Target, an SCP2 domain-containing protein from Candidatus Bathyarchaeota: MIQYLSLEYWKKCQEVANVDEEFGIKTKMFNATFTYRATDKPELPSIYVKFVDGKITEVKKLGEGEKTDFTLEGPYATWVQVNKGELDGSNAIMTRQLQFKGNMSAIIRYSKAFLRLFELMQTIPVEY

Starting design, an 85-residue minibinder: SGYSPDQMAQLQKALQEFNAAAPKLKELHMQKVFALIYKHRVEDKLEEAIRTGDKAGIAKYEKQLKEVKAHIAKIKRQIAEKAAQ

The two are predicted to dock like this:
Amino acid sequence: MIQYLSLEYWKKCQEVANVDEEFGIKTKMFNATFTYRATDKPELPSIYVKFVDGKITEVKKLGEGEKTDFTLEGPYATWVQVNKGELDGSNAIMTRQLQFKGNMSAIIRYSKAFLRLFELMQTIPVEY
Amino acid sequence: SGYSPDQMAQLQKALQEFNAAAPKLKELHMQKVFALIYKHRVEDKLEEAIRTGDKAGIAKYEKQLKEVKAHIAKIKRQIAEKAAQ
């Protein structure tokens, strides 16, 4: 069973997202890099994810000092609540339980794509 | 985007307000944008629950819709209070 929010987990997210028709359509013109981070679990890496024209083309551990266009981060327990469907991801950001950094116009344009990614993440069997 | 024209108009207005906001108000305006994103997600889920006769879903999403509307009202009050300081 894959450890939730591990590098292996995010590589599985890449596989699932890259074959999802809805995700591909909604991200077709989205070109950006994201950092995903559990802020209170040092054994879990910060993860770099690259989006290019409907695909996730790279998933790796974030390099030291490396910057990305967007960041989504917060406590591991909050990430788990979202992944279990107990807390909506956009609600988590609205209430500052997860912190978002990045261009707001892009978020409005692509918000449903990122919400689709949250849905796909929930389909992967994980160990918490 | 997948938003209705009315939903997108609300988001575009909130984005314009965020862009125009004084630095001390930017955080609150950002929270309002995400609150609208969540509200629209709940609206869509409620509409589907009604269409499919999902009574448990209707009750759940009506409650969530009421809660997010109250939260948006709170953010608007906080914006007004901070702008007056």
């Amino acid at each position: 069973m894959i450890q939730y929010l591990s590098l292996e987990y995010w590589k599985k997210c890449q596989e699932v997202a890259n074959v999802d028709e809805e995700f591909g359509i909604k991200t077709k013109m989205f070109n950006a890099t994201f950092t995903y981070r559990a802020t209170d679990k040092p054994e879990l890496p910060s993860i770099y994810v690259k989006f290019v024209d409907g695909k996730i083309t790279e998933v790796k551990k974030l390099g030291e000092g490396e910057k990305t266009d967007f960041t989504l981060e917060g406590p591991y327990a909050t990430w788990v609540q979202v992944n279990k469907g107990e807390l909506d991801g956009s609600n988590a950001i609205m209430t500052r339980q997860l912190q978002f950094k990045g261009n707001m116009s892009a978020i409005i344009r692509y918000s449903k794509a990122f919400l689709r990614l949250f849905e796909l993440m929930q389909t992967i069997p994980v160990e918490y | 985007s997948g938003y209705s024209p009315d939903q997108m108009a609300q988001l575009q207005k909130a984005l314009q307000e965020f862009n125009a906001a004084a630095p001390k108000l930017k955080e609150l305006h950002m929270q309002k944008v995400f609150a609208l994103i969540y509200k629209h997600r709940v609206e869509d889920k409620l509409e589907e629950a009604i269409r499919t006769g999902d009574k448990a879903g209707i009750a759940k999403y009506e409650k969530q819709l009421k809660e997010v509307k109250a939260h948006i009202a709170k953010i608007k009050r906080q914006i007004a209070e901070k702008a007056a300081q």

The site is mostly helical. Target residues I93, M94, F100, M104, I107 and I108 form a hydrophobic surface, with charged D88, R96 and K112 nearby. The binder meets it mainly through helix 2, with further contacts from its N-terminal loop and helices 1 and 3. All structures and binding changes here are computed, not measured in the laboratory. Each mutant is made from and compared with the template, the best design so far, which is initially the starting design.

The first mutant combines L11→V and E27→W. Binder L11, in helix 1, rests against target I108, while E27, in helix 2, only grazes target R96. This mutant is predicted to bind far more loosely and is set aside. V11 still reaches I108, W27 lies against R96, and binder Q31 gains a hydrogen bond to the backbone of target M94, so the contacts do not explain the loss.

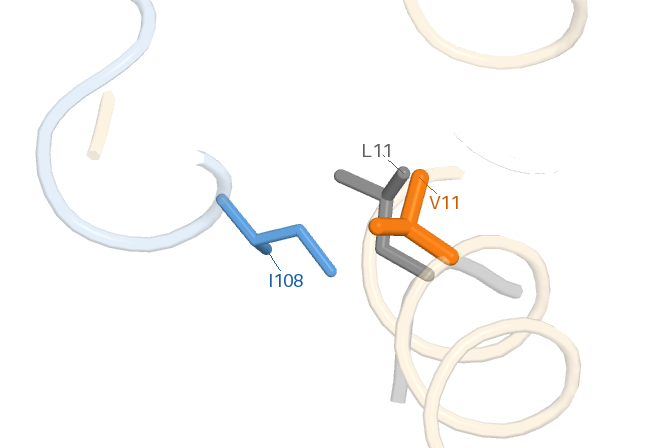
L11→V beside target I108, with the old side chain gray, the new one orange and target residues blue. Only one of the repeated predictions is pictured each time, with dashes for its possible hydrogen bonds; the discussion ignores those that don't recur across predictions.

The next pairs L15→F with E27→Q. Binder L15, in helix 1, touches target M104, S105 and I108, and E27 sits near target R96. In the computational screen, the pair leaves binding about unchanged, and the template stays. F15 keeps the same partners and Q27 remains marginal, but binder L11 and V33 lose contact with I108. The larger ring may simply take over surface that its neighbors covered.

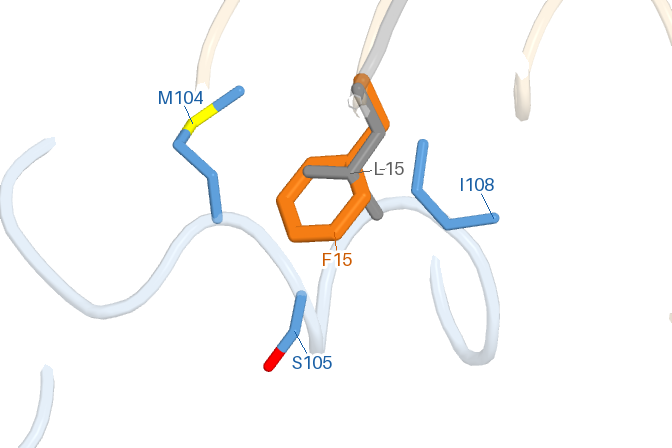
L15→F with target M104, S105 and I108.

F34→M and D44→Y both fall in helix 2. Binder F34 nestles among target I93, M94, F100, M104 and I107, and D44 forms a salt bridge with target K112. The predicted effect on binding is a decrease. M34 reaches the same residues, whereas Y44 finds no steady partner. The lost salt bridge, the exchange of a rigid ring for a flexible chain, or both may be responsible.

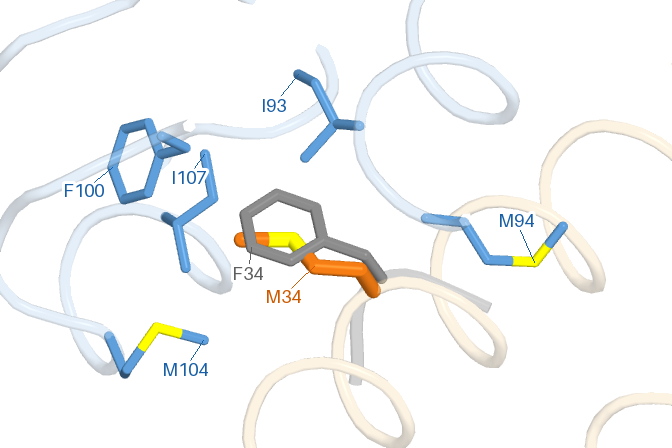
F34→M with target I93, M94, F100, M104 and I107.

S1→Q and F34→I alter the binder's N-terminal residue, which brushes target K112, and the ring on the hydrophobic surface. All told, this mutant is expected to bind more weakly. Q1 only skims target R109 and K112. I34 retains target I93 and M94 but loses F100, M104 and I107, although binder I37 picks up I107. The shorter, branched side chain probably cannot span the patch.

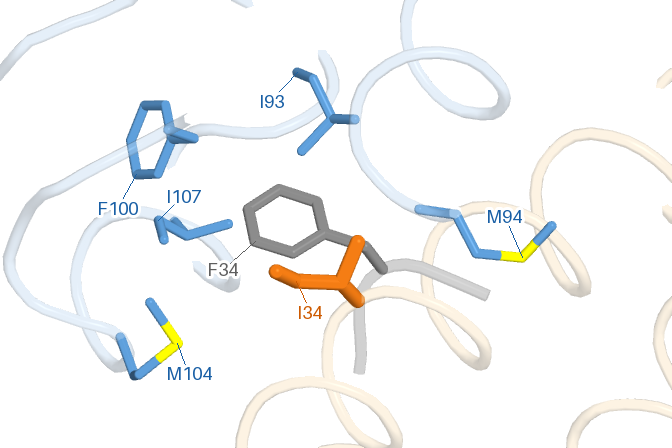
F34→I with target I93, M94, F100, M104 and I107.

V33→Y comes with H71→V. Binder V33, in helix 2, contacts target M104 and I108, and H71, in helix 3, contacts target M94. Following these changes, modelled binding is weaker. Y33 keeps its partners, adds target I107 and hydrogen-bonds to the M104 backbone, while V71 still touches M94. The contacts offer no clear reason, and show that a richer interface need not be a more favored one.

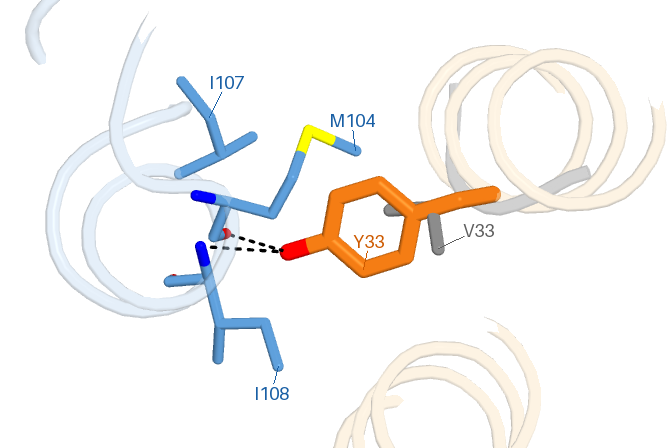
V33→Y with target M104, I107 and I108.

F34→D and A35→L change neighbors in helix 2, where F34 spans the hydrophobic patch and A35 lies against target M94. The mutant is predicted to bind far more loosely. It cannot be placed reliably on the target, so no new contacts can be described. Burying a carboxylate among nonpolar groups is generally costly, and leucine may also crowd M94.

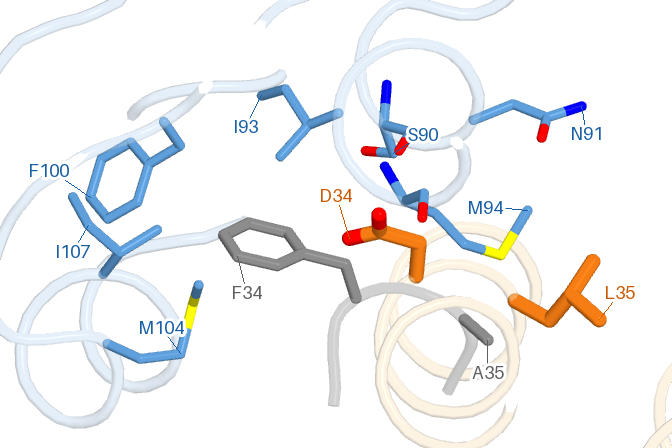
F34→D and A35→L with target residues including I93, M94, F100 and M104.

S1→Q is next paired with F34→V, again replacing the serine near target K112 and the ring that reaches from target M94 to F100. In the computational screen, these changes weaken binding. Q1 makes only glancing contacts, and V34, like isoleucine, touches just target I93 and M94. Insufficient reach at position 34 is again the likely cause, though S1→Q accompanies both changes.

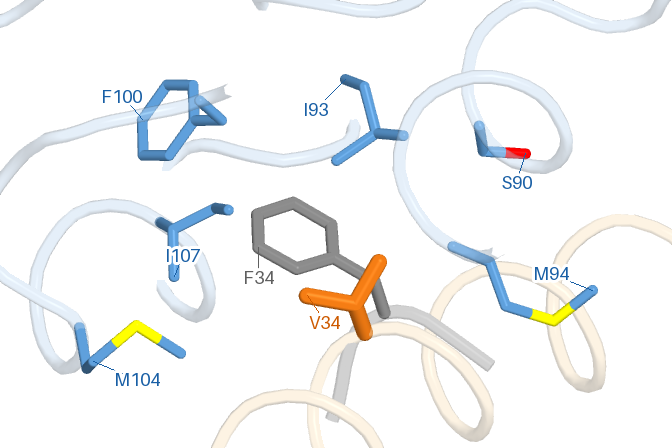
F34→V with target S90, I93, M94, F100, M104 and I107.

Y3→T is combined with A35→L. Binder Y3, in the N-terminal loop, hydrogen-bonds to target S111 and leans on K112, while A35 faces target M94. The predicted effect is a large decrease in binding. T3 loses the hydrogen bond and scarcely reaches K112, and L35 stays against M94. The loop may have lost an anchor, but both mutants carrying L35 fare very poorly, so bulk there is also suspect.

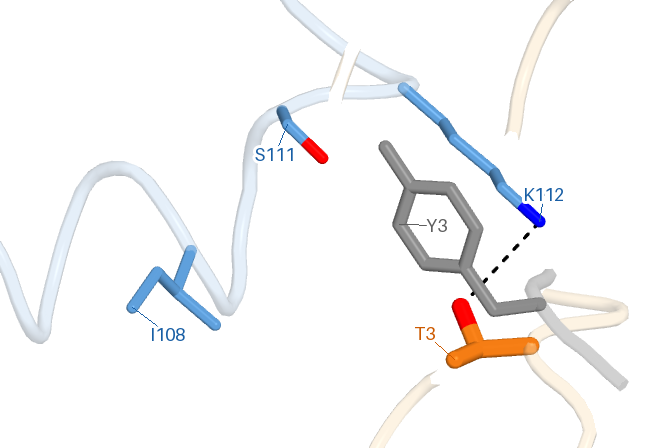
Y3→T with target I108, S111 and K112.

G2→E and F18→Y follow. The backbone of binder G2 hydrogen-bonds to target K112, and F18, in helix 1, touches target M104. All told, this mutant is expected to bind more strongly, and it becomes the template. Y18 keeps M104, and E2 only brushes K112, whose backbone partner is now binder S1. Binder Q31 also gains target M94, and F34 gains target S90. A small reseating of the binder may underlie the gain, which cannot be assigned to either change alone.

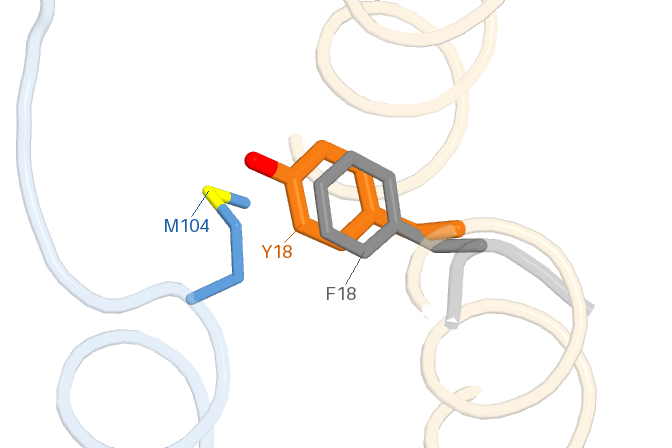
F18→Y with target M104.

L11→I is paired with R41→F. In the template, L11 contacts target I108, while R41, in helix 2, forms a salt bridge with target D88 and touches L115. The mutant is predicted to bind far more loosely. I11 keeps I108 and F41 lies against D88 and L115, but the salt bridge is gone and binder F34 loses target S90. A nonpolar ring probably suits the D88 carboxylate poorly. However, both mutants with a β-branched residue at position 11 suffer large losses, so isoleucine may contribute.

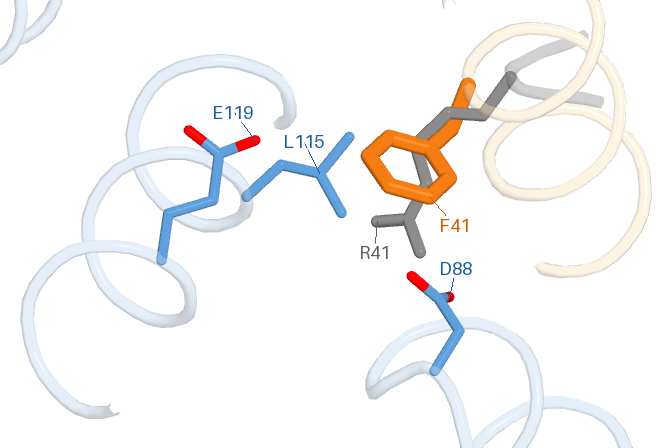
R41→F with target D88, L115 and E119.

Y18→L and R41→Y replace the ring on target M104 and the arginine paired with target D88. In the computational screen, binding is about unchanged, and the template is retained. L18 still touches M104, and Y41 contacts target L115 and hydrogen-bonds to D88, while binder Q31, F34 and Y38 shed some contact. The tyrosine hydroxyl may give D88 the polar partner that phenylalanine lacks, and position 18 appears not to require a ring.

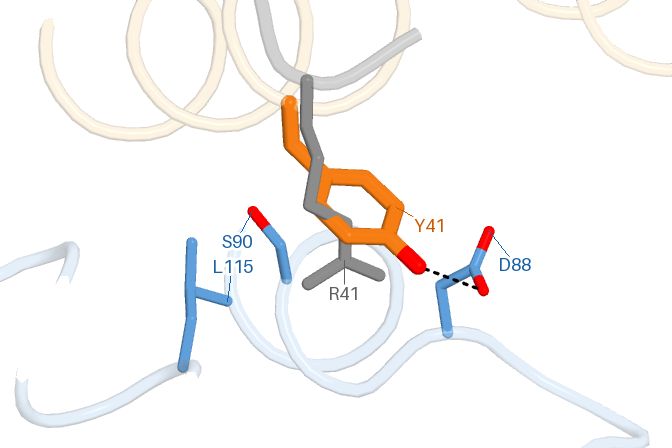
R41→Y with target D88, S90 and L115.

R41→A and D44→R change the helix 2 residues that form salt bridges with target D88 and K112, respectively. The predicted effect on binding is a decrease. A41 makes no lasting contact, and R44 brings a positive charge close to K112. Loss of the ion pairs, together with repulsion, is the likely explanation.

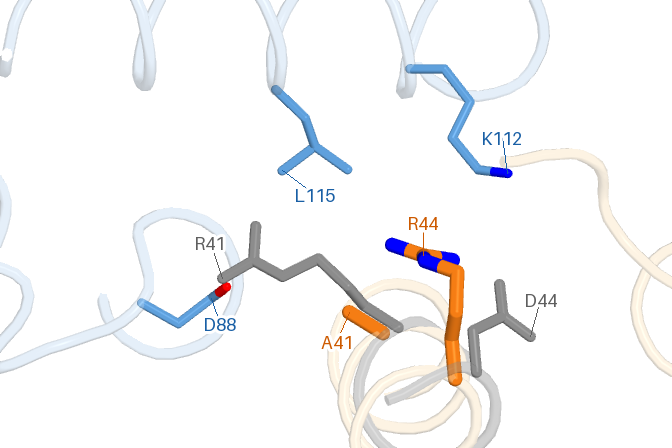
R41→A and D44→R with target D88, K112 and L115.

V33→I comes with R41→N. Binder V33 lies on target M104 and I108, and R41 engages target D88 and L115. All told, this mutant is expected to bind more strongly, and both changes enter the template. I33 keeps the same partners, while N41 retains L115 and hydrogen-bonds to target D88 and S90. Binder K45 takes over the salt bridge to D88, although binder Q31 and V68 leave target M94 and F34 leaves S90. The new polar network, a fuller fit at position 33, or both may outweigh those losses.

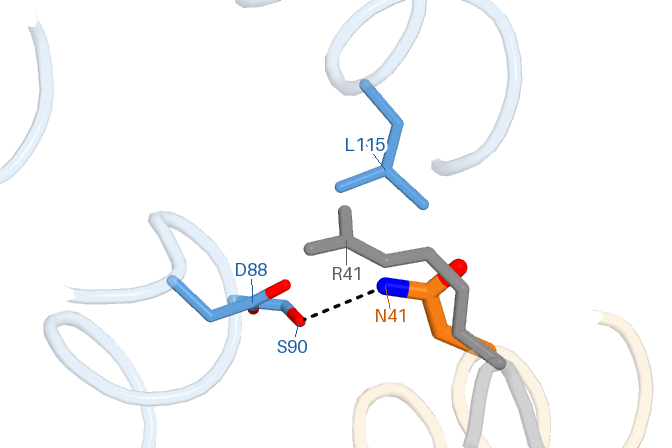
R41→N with target D88, S90 and L115.

Q31→L and A35→G lie a turn apart in helix 2, where Q31 touches target R96 and A35 touches target M94. Following these changes, modelled binding is stronger, and the mutant becomes the template. L31 contacts both M94 and R96, while G35 hardly meets M94. Binder V68 and I75, in helix 3, now reach M94, and F34 regains target S90. Binder Y38 loses M94, and the hydrogen bonds from S1 to target K112 and from N41 to target D88 disappear. Glycine may make room for the methionine while leucine helps enclose it, though their effects are not separated.

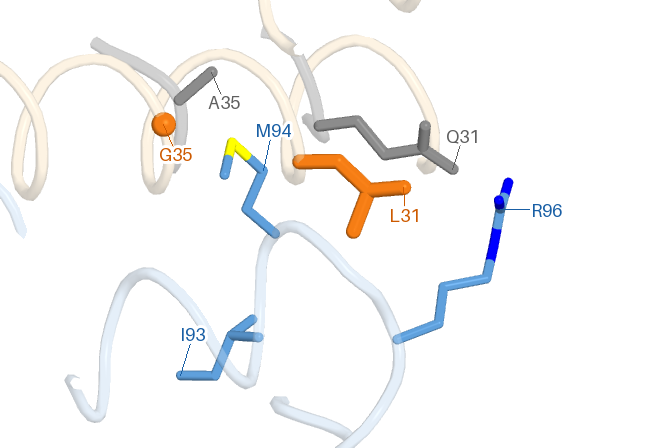
Q31→L and A35→G with target I93, M94 and R96.

N41→R is combined with E67→D. In this template, N41 rests on target L115, and E67, in helix 3, has no steady target contact. The mutant is predicted to bind about as tightly as the template, which is kept. R41 restores its salt bridge with target D88, D67 remains unengaged, and binder F34 loses target M94. Arginine and asparagine seem comparably acceptable in this setting.

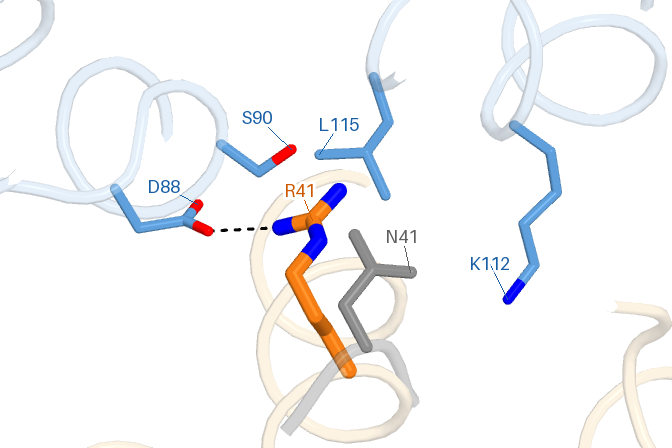
N41→R with target D88, S90, K112 and L115.

I37→R and Y38→D alter adjacent helix 2 residues. Binder I37 contacts target S111, and Y38 covers target D88, S90 and N91. In the computational screen, the pair greatly weakens binding. R37 still touches S111, but D38 rests only on S90 and places its negative charge near D88. Repulsion and lost ring contacts probably contribute, as may the charge of R37 beside the hydrophobic surface.

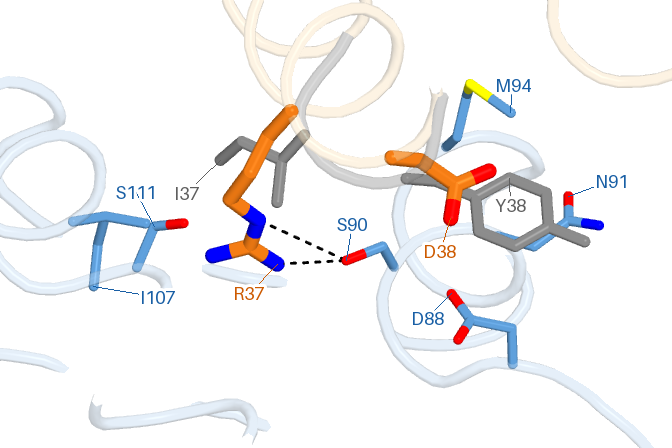
I37→R and Y38→D with target residues including D88, S90, N91 and S111.

The best design overall carries G2→E, F18→Y, Q31→L, V33→I, A35→G and R41→N, and is predicted to bind far more strongly than the starting design, with a confidently modelled interface.

Its sequence is: SEYSPDQMAQLQKALQEYNAAAPKLKELHMLKIFGLIYKHNVEDKLEEAIRTGDKAGIAKYEKQLKEVKAHIAKIKRQIAEKAAQ

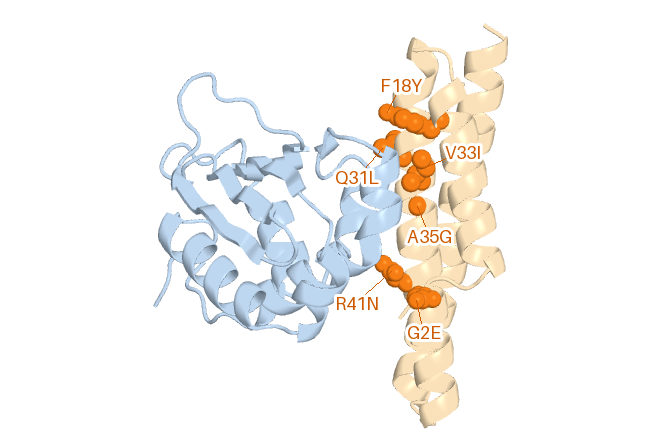
The final complex, with the target pale blue, the binder pale orange and side chains that differ from the start as orange spheres.

Against this target, the predictions favor a hydrophobic face on binder helix 2, centered on a phenylalanine at 34 that spans target I93, M94, F100, M104 and I107. They favor leucine at 31 together with glycine at 35, with binder V68, H71 and I75 gathered around target M94. Binder L11, L15, Y18, M30 and I33 cover the surface around target M104 and I108, and positions 15 and 18 appear to accept either leucine or an aromatic residue. At the edge, the favored design keeps Y3 on target S111, Y38 beside target D88, an acid at 44 for target K112, and a side chain capable of hydrogen bonding at 41.

Because the changes come in pairs, the cautions for single positions are inferences. The predictions disfavor short, flexible or charged replacements at 34, bulk at 35, β-branching at 11, a purely nonpolar residue at 41, and like charges facing target D88 or K112.